Scientist: The target is a CATRA-Associated Small Protein domain-containing protein from Pseudonocardiaceae: MWLDDVFRQDAHQVLAALLGARRSAVEWSTVADAVGDLESALRAGDAARFDSMVARLERMTEPRVDDIDPKEDAPPPPPLRDRMVHLQRQMDVDNLDDRKDLQGKEK

The starting antibody Fv, numbered sequentially along each chain, is: VH: EVQLVQSGAEVKKPGESLKISCKGSGYTFTNSWIGWVRQMPGKGLEWMGVIYPGNGNTRYSPSFQGQVTISADKSISTAYLQWSSLKASDTAMYYCARIPSSLELRLSGKKAAVWGKGTTVTVSS VL: QSVLTQPPSASGTPGQRVTISCSGSSSISLTVRLYWYQQLPGTAPKLFIYRAEYRPSGVPDRFSGSKSGTSASLAISGLRSEDEADYYCAARDISLSGLVFGTGTKVTVL

Predicted complex (target, then binder):
């Protein structure tokens, strides 16, 4: 209940960080897989799996201080970006009551 | 520096009302959950509830639903815990805590997870 | 009501390793988050471990956490007198639809 609402803020912040990040195509493919698992967990109402996927995405926000070729890095590919934006809106804590109604059932 | 400053100790009688405060500084108050925690004398910690000051969304632990009111005034960066009618069993230490995201903990470390120093509430005849 | 059970006390001599368990009912085995807090006498709790095993910067690396199923452990290696405190785990309790703190463990340095 309220703990799940707090966890949505975590997801919102992680998605915001990824939306502003530059990564390689291989890294974006890994991000896309984790985003897909997050979407699946959200649809299933699987809170433990949802939180595990948020943790996975958090690790993908780590700065790549050892990457010496940042010129090959790019913003998220548009299909992935659009999915992350959609998810981020669902996690928006400023509209948590509205988001809860959309996720569960109509009030 | 992130800080939470709590109001001073309270000595009350059963049946009286009370509102204690928790003022946040050093961060964007409206963008973080604030939680309240009770610690009865000689006992452990108990989560009471949380508020998101940006929109006023408030959630209570089942044990505290209907027993207290959690609120915030974002214009002065302050969260509140309130009783309409105190009981002797409300005698405890009450902490407020900023609830950081896991990303904030990874990037900023333990400095993101700040608690107030607590407010002692004593309710006795 | 579900509880997170911890041993009431644990002790060791300086330099030893002390392990504190945190175990719960089957409803807690589905926890999404597990935290460990240190509470020094007369002070507010401080977060030492989040997500069961991650240590935020500023926490000594002699503190470590682990989780397996419905149980978790906090380990303190190289025990020091300053580690004498109460330690609490905290996790999501699905049956209560909220967060719960463990019963607490007083660590004594002999």
């Amino acid at each position: 209940m309220w703990l799940d609402d707090v966890f949505r803020q975590d997801a919102h912040q992680v998605l915001a960080a990824l939306l502003g990040a530059r990564r390689s195509a291989v890294e974006w493919s890994t991000v896309a897989d984790a985003v897909g698992d997050l979407e699946s967990a959200l649809r299933a109402g699987d809170a433990a799996r949802f939180d595990s996927m948020v943790a996975r995405l958090e690790r993908m926000t780590e700065p790549r201080v050892d990457d010496i070729d940042p010129k090959e890095d790019a913003p998220p590919p548009p299909p992935l970006r659009d999915r992350m934006v959609h998810l981020q809106r669902q996690m928006d804590v400023d509209n948590l009551d509205d988001r809860k109604d959309l996720q569960g059932k109509e009030k | 520096e992130v800080q939470l400053v709590q109001s001073g100790a309270e000595v009350k009688k059963p049946g009286e009302s009370l509102k204690i405060s928790c003022k946040g500084s050093g961060y964007t108050f409206t963008n973080s959950w604030i939680g309240w925690v009770r610690q009865m004398p000689g006992k452990g910690l108990e989560w009471m509830g949380v508020i998101y000051p940006g929109n006023g969304n408030t959630r209570y632990s089942p044990s505290f639903q209907g027993q207290v009111t959690i609120s915030a005034d974002k214009s002065i960066s302050t969260a509140y815990l309130q009783w309409s009618s105190l009981k002797a069993s409300d005698t405890a230490m009450y902490y407020c805590a900023r609830i950081p995201s896991s990303l904030e903990l990874r990037l900023s470390g333990k400095k993101a997870a700040v608690w107030g120093k607590g407010t002692t509430v004593t309710v006795s005849s | 009501q579900s509880v997170l059970t911890q041993p009431p006390s644990a002790s060791g001599t300086p330099g030893q390793r002390v392990t504190i368990s945190c175990s719960g009912s089957s409803s807690i085995s589905l926890t999404v988050r597990l935290y460990w807090y240190q509470q020094l006498p007369g002070t507010a709790p401080k977060l030492f471990i989040y997500r069961a095993e991650y240590r935020p910067s500023g926490v000594p690396d002699r503190f470590s956490g682990s989780k397996s199923g419905t149980s978790a452990s906090l380990a303190i290696s190289g025990l020091r007198s300053e580690d004498e405190a109460d330690y609490y785990c905290a996790a999501r309790d699905i049956s209560l639809s909220g967060l719960v703190f463990g019963t607490g463990t007083k660590v004594t340095v002999l």

Colleague: All structures and outcomes here are computed predictions, not measurements.

Scientist: The first mutant combines H:Asn57Asp and L:Arg51Tyr. H:Asn57 in CDR-H2 only grazes the target, while L:Arg51 in CDR-L2 forms salt bridges with target Asp51 and Glu58. Is this a downgrade?

Colleague: Yes, a large predicted downgrade, with no reliable pose. Removing a positive charge and adding a negative one probably suits this acidic surface poorly. The starting design remains the incumbent.

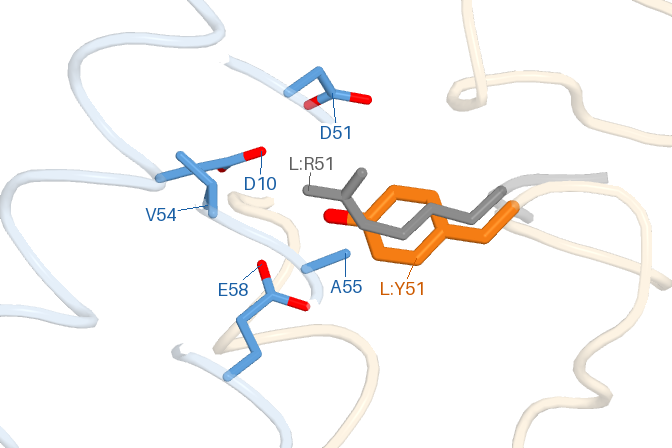
L:Arg51Tyr laid onto the earlier pose near target Asp51 and Glu58, with the old side chain gray, the new one orange and target residues blue. Throughout, dashed lines are the polar contacts of just the one model drawn; a bond that most other predictions lack is treated as absent in the text.

Scientist: H:Ser102 in CDR-H3 hydrogen-bonds through its backbone to target Asp10. Does H:Ser102Asn help or hurt, together with L:Arg51Ile at that salt-bridging position?

Colleague: It hurts in the prediction, and again the pose is uncertain. Isoleucine cannot pair with carboxylates, though the asparagine may share the blame.

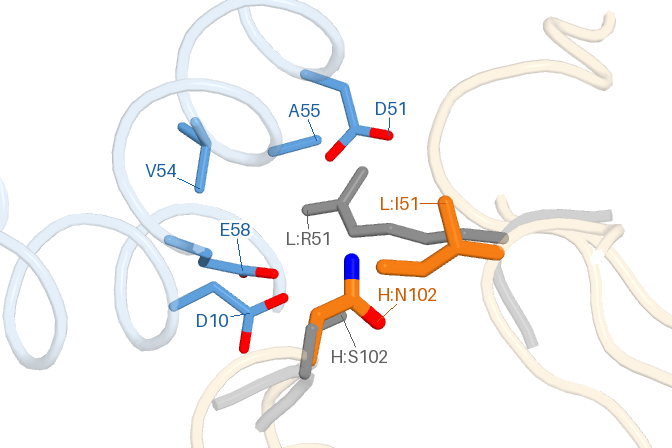
L:Arg51Ile and H:Ser102Asn laid onto the earlier pose near target Asp10, Asp51 and Glu58.

Scientist: H:Arg106 in CDR-H3 forms a salt bridge with target Glu62, and L:Leu30 in CDR-L1 has no stable contact. Do H:Arg106Lys and L:Leu30Trp improve binding?

Colleague: No, predicted binding stays about the same. Lysine keeps the bridge and adds hydrogen bonds to target Thr61 and the Glu58 backbone, while tryptophan finds no partner. The swap preserves the charge, which may be why so little changes.

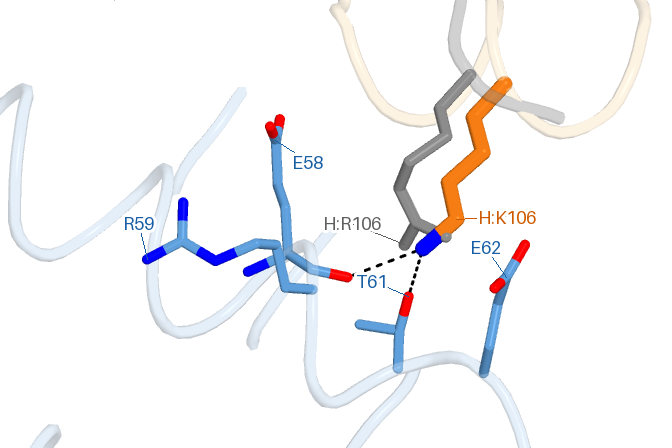
H:Arg106Lys beside target Glu58, Thr61 and Glu62.

Scientist: In CDR-H2, H:Tyr52 rests against target Val93 and Asp94, and H:Asn55 hydrogen-bonds to the Val93 backbone. Do H:Tyr52Gly and H:Asn55Lys raise, lower or preserve binding?

Colleague: They preserve it, as modelled. The pose moves, glycine loses the ring's contacts, and lysine lies against target Asp94, which gains a hydrogen bond from H:Asn57. This loop seems adaptable, but the incumbent stays.

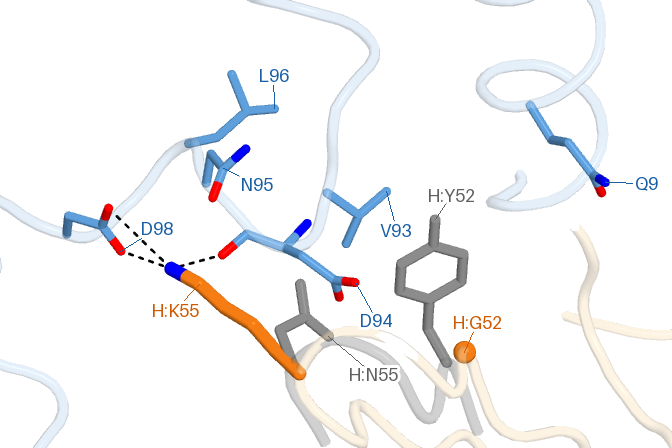
H:Asn55Lys and H:Tyr52Gly near target Val93 and Asp94.

Scientist: The backbone of H:Asn31 in CDR-H1 hydrogen-bonds to target Gln9. H:Ser101 in CDR-H3 touches target Asp10 and hydrogen-bonds to Gln13. Would H:Asn31Tyr with H:Ser101Glu strengthen the grip?

Colleague: No, the predicted grip is far weaker, and no dependable pose emerges. A glutamate beside target Asp10 would plausibly be repelled, although the tyrosine's effect cannot be separated out.

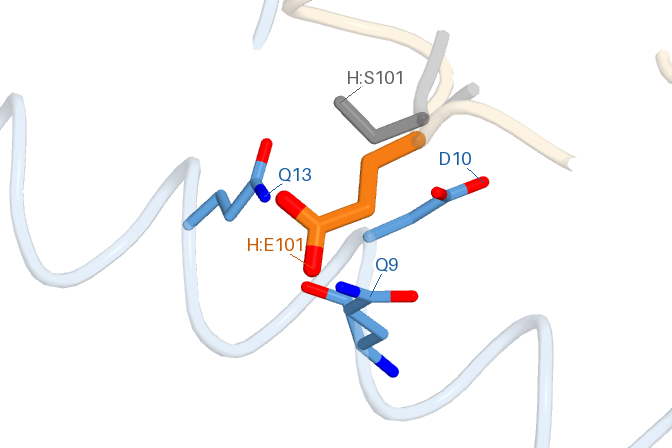
H:Ser101Glu laid onto the earlier pose near target Gln9, Asp10 and Gln13.

Scientist: H:Trp33 in CDR-H1 covers target Asp5, Val6, Gln9 and Leu96, with a hydrogen bond to Gln9. Weaker or stronger with H:Trp33Val, plus H:Arg106Asn at the bridge to target Glu62?

Colleague: Weaker, by prediction. Valine reaches only target Val6, asparagine hardly meets Glu62, and the binder shifts, breaking the bridge from H:Arg59 to target Asp5. Losing both coverage and charge probably adds up.

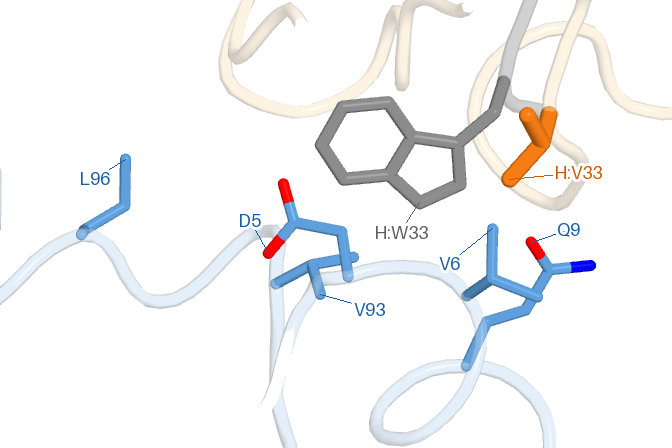
H:Trp33Val near target Asp5, Val6, Gln9 and Leu96.

Scientist: L:Val32 in CDR-L1 sits against target Phe7, Ala48 and Asp51. Is L:Val32Ile a downgrade when paired with L:Arg51Pro, which replaces the partner of target Asp51 and Glu58?

Colleague: Yes, a predicted downgrade. In a shifted pose, isoleucine keeps target Ala48 and Asp51 but loses Phe7, and proline makes no lasting contact. L:Arg33 picks up target Glu58, apparently without making up for the missing arginine.

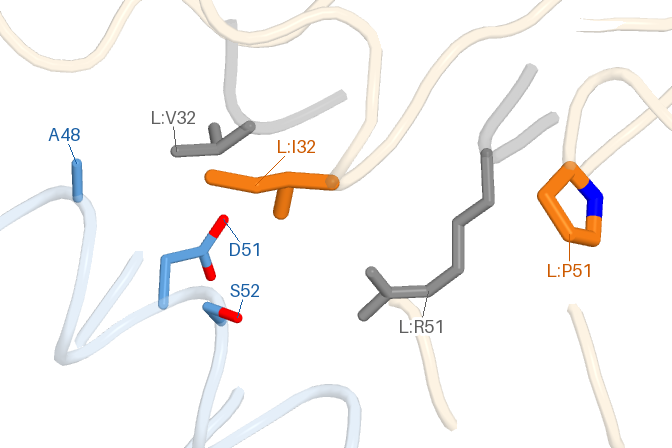
L:Val32Ile and L:Arg51Pro, with the old binder laid onto the new pose, near target Ala48, Asp51 and Ser52.

Scientist: L:Ser29 in CDR-L1 has no regular partner, and L:Arg92 in CDR-L3 forms a salt bridge with target Asp4. Do L:Ser29Ile and L:Arg92Tyr help or hurt?

Colleague: They help in the prediction, and this mutant becomes the incumbent. Isoleucine meets target Phe7, while tyrosine just brushes Trp2. The pose shifts, and H:Arg106 trades its bridge to target Glu62 for a bond to the Thr61 backbone. New hydrophobic contact may outweigh the lost bridges, but neither change can take sole credit.

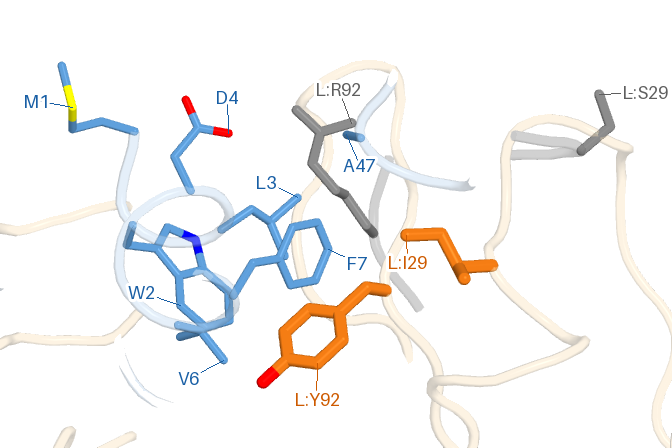
L:Arg92Tyr and L:Ser29Ile near target Trp2, Asp4 and Phe7.

Scientist: H:Arg106 now lies along target Thr61 and Glu62. L:Arg51 bridges to target Asp10, Asp51 and Glu58 and touches Ala55. Do H:Arg106Leu and L:Arg51Lys improve binding?

Colleague: No, the mutant is predicted to bind worse. Leucine contacts target Glu58 and Glu62 but loses the hydrogen bonds to Thr61. Lysine keeps two bridges while giving up target Asp10 and Ala55. Arginine's broad guanidinium group may matter here beyond its charge.

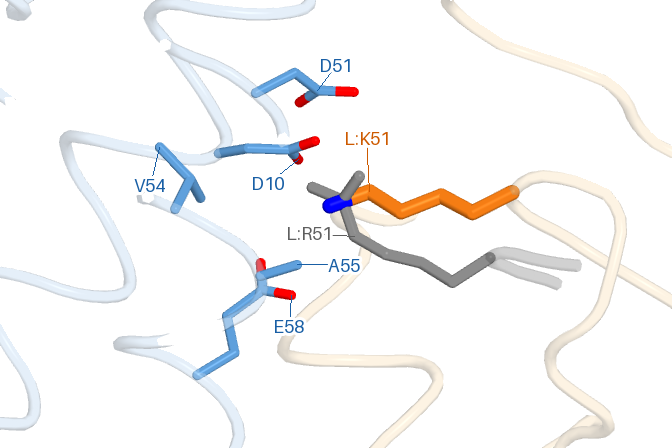
L:Arg51Lys among target Asp10, Asp51, Ala55 and Glu58.

Scientist: H:Ser102 still has its backbone bond to target Asp10, and L:Ile94 in CDR-L3 touches target Ala48. Do H:Ser102Lys and L:Ile94Lys raise, lower or preserve binding?

Colleague: They lower predicted binding sharply, leaving no trustworthy pose. Positive charge is not enough, even on an acidic target. One lysine may be too long for the serine's place, and the other may spoil a hydrophobic contact.

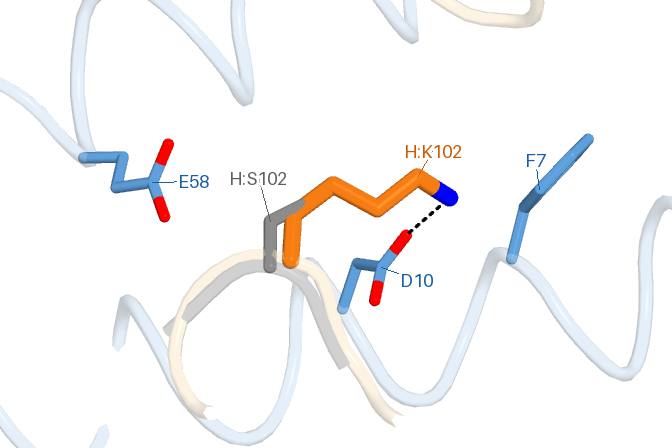
H:Ser102Lys near target Phe7, Asp10 and Glu58.

Scientist: In the incumbent, H:Asn55 only skims the target and H:Asn57 hydrogen-bonds to target Asp5. Would H:Asn55Leu and H:Asn57Lys strengthen the grip?

Colleague: No, modelled binding stays roughly where it was. Leucine settles against target Val93 and Asp94. Lysine bridges to target Asp5 but also approaches Arg8, so repulsion may cancel the gain.

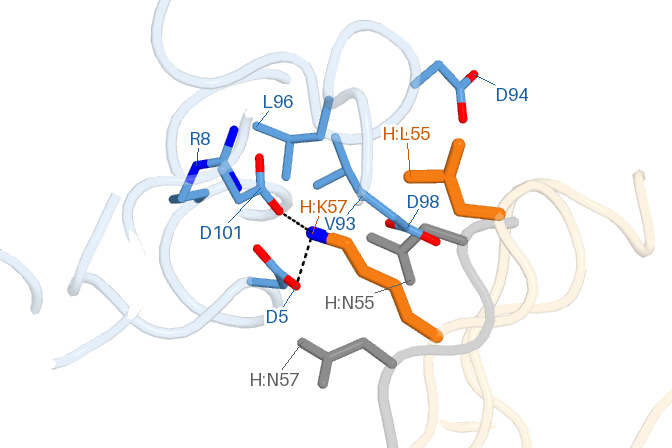
H:Asn55Leu and H:Asn57Lys near target Asp5, Arg8, Val93 and Asp94.

Scientist: Take H:Arg106Leu again, removing the bonds to target Thr61, but with L:Tyr92Arg, where the tyrosine only brushes target Trp2. Weaker or stronger?

Colleague: Neither, by prediction, so the incumbent stands. The pose shifts, leucine again contacts target Glu58 and Glu62, and the restored arginine bridges to Asp4 and touches Val6 and Phe7. This hints that L:Arg51Lys caused the earlier drop, though the restored arginine could be masking a cost of the leucine.

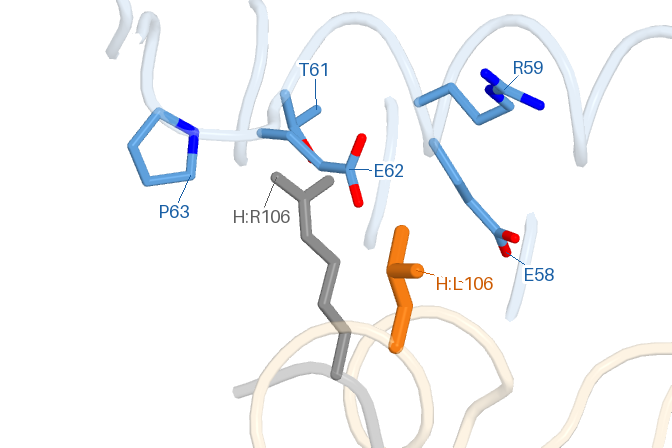
H:Arg106Leu beside target Glu58, Thr61 and Glu62.

Scientist: H:Trp33 now rests on target Asp5 and Val6, and H:Ser102 holds Asp10 through its backbone. Is H:Trp33Phe with H:Ser102Thr a downgrade?

Colleague: No, a predicted upgrade, and the new incumbent. Phenylalanine keeps both contacts and adds target Gln9. Threonine keeps the backbone bond, adds another hydrogen bond to target Asp10 and touches Glu58. A compact hydroxyl side chain probably fits here better than asparagine or lysine, though the two changes share the credit.

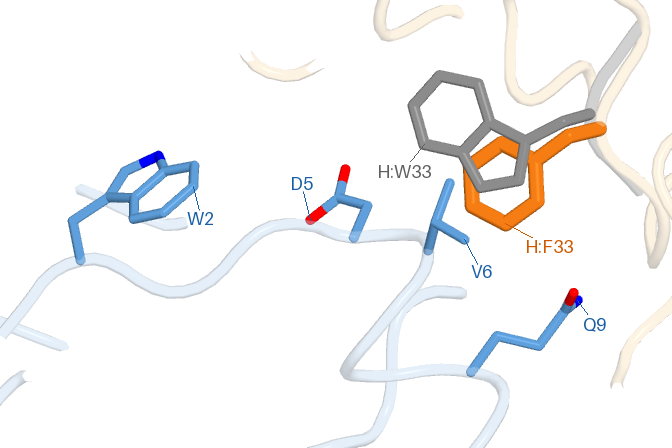
H:Trp33Phe near target Asp5, Val6 and Gln9.

Scientist: H:Asn31 has its backbone bond to target Gln9, and H:Leu107 in CDR-H3 has no consistent contact. Do H:Asn31Lys and H:Leu107Arg help or hurt?

Colleague: They are predicted to help, and both are carried forward. Lysine retains the backbone bond and adds a salt bridge to target Asp94, while arginine barely reaches Thr61. The bridge is the most visible explanation, but both charges may complement the acidic surface.

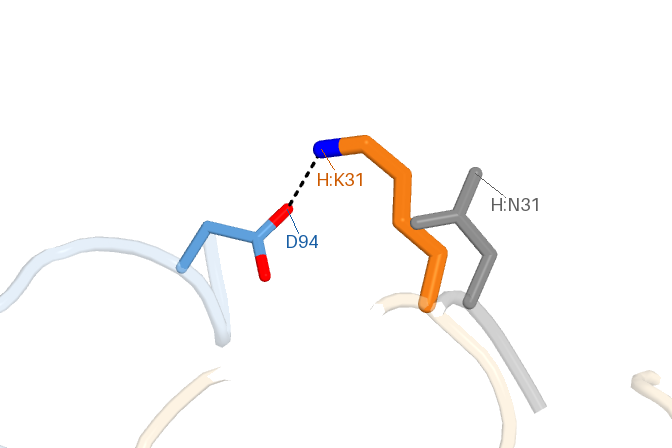
H:Asn31Lys beside target Asp94.

Scientist: H:Thr58 in CDR-H2 stays clear of the target, while L:Arg51 bridges to target Asp51 and Glu58 and touches Ala55. Do H:Thr58Ser and L:Arg51Phe improve binding?

Colleague: No, predicted binding is worse. Serine also finds no partner, and phenylalanine keeps only target Ala55. The lost salt bridges are the likely cause.

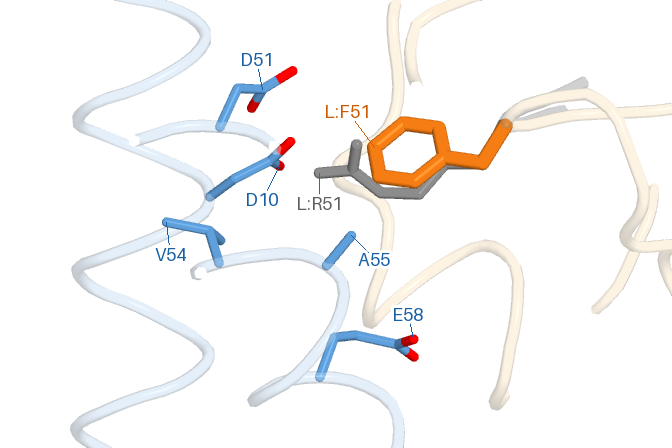
L:Arg51Phe near target Asp51, Ala55 and Glu58.

Scientist: In CDR-H1, H:Thr30 grazes target Asp94, and H:Phe33 covers Asp5, Val6 and Gln9. Do H:Thr30Lys and H:Phe33Asn raise, lower or preserve binding?

Colleague: They preserve predicted binding, so the incumbent stays. Lysine makes no stable contact. Asparagine hydrogen-bonds to target Gln9, which gains contact with H:Tyr52 but loses its bond to H:Lys31. Polar contact may be standing in for the ring's coverage.

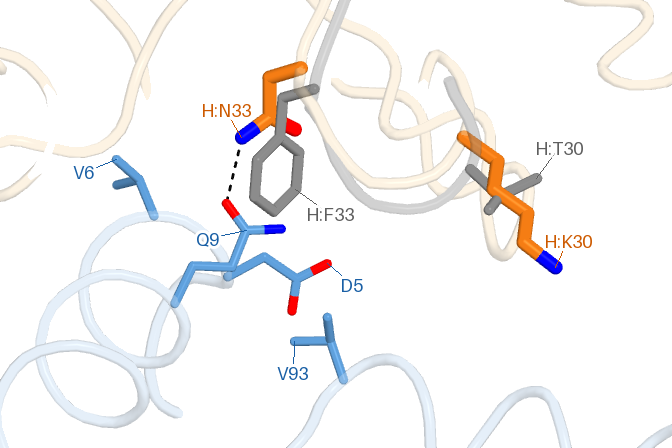
H:Phe33Asn and H:Thr30Lys near target Asp5, Val6, Gln9 and Val93.

Scientist: Which design is best overall?

Colleague: The one carrying L:Ser29Ile, L:Arg92Tyr, H:Trp33Phe, H:Ser102Thr, H:Asn31Lys and H:Leu107Arg. It is predicted to bind far better than the start, with a confidently modelled interface: VH: EVQLVQSGAEVKKPGESLKISCKGSGYTFTKSFIGWVRQMPGKGLEWMGVIYPGNGNTRYSPSFQGQVTISADKSISTAYLQWSSLKASDTAMYYCARIPSTLELRRSGKKAAVWGKGTTVTVSS VL: QSVLTQPPSASGTPGQRVTISCSGSSSIILTVRLYWYQQLPGTAPKLFIYRAEYRPSGVPDRFSGSKSGTSASLAISGLRSEDEADYYCAAYDISLSGLVFGTGTKVTVL

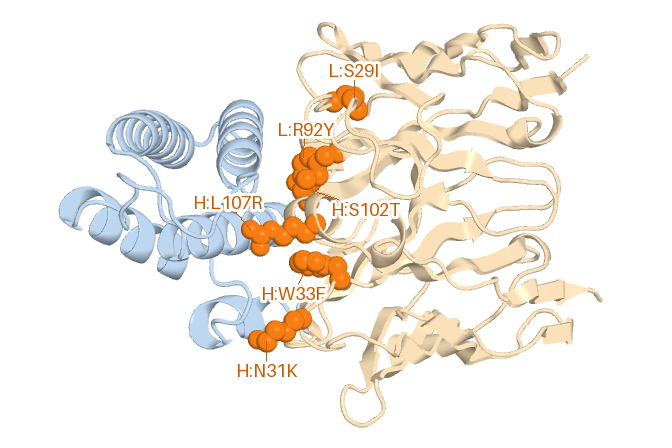
The whole final complex, with the target pale blue, the binder pale orange and side chains that differ from the start as orange spheres.

Scientist: What does this target want from a binder?

Colleague: The predictions favor positive charges placed against particular carboxylates. L:Arg51 is the clearest case, bridging target Asp51 and Glu58: every mutant replacing it fares worse, even with lysine. L:Arg33 pairs with target Asp10 and Asp51, H:Lys31 with Asp94, and H:Arg106 with Glu62, although that last position is more forgiving.

Near target Asp10 and Gln13, they favor small hydroxyl side chains, H:Ser101 and H:Thr102, beside the hydrophobic H:Leu103. H:Phe33 covers target Asp5, Val6 and Gln9, though an asparagine that bonds to Gln9 is tolerated. On the light chain, L:Ile29 and L:Tyr92 arrive together near target Phe7, but only the tyrosine is among the final contacts. CDR-H2 accepts varied side chains around target Val93 and Asp94.

They disfavor new acidic residues facing the target, longer side chains at H:Ser101 or H:Thr102, and lysine in place of L:Ile94. All changes come in pairs, so each single-position preference remains an inference.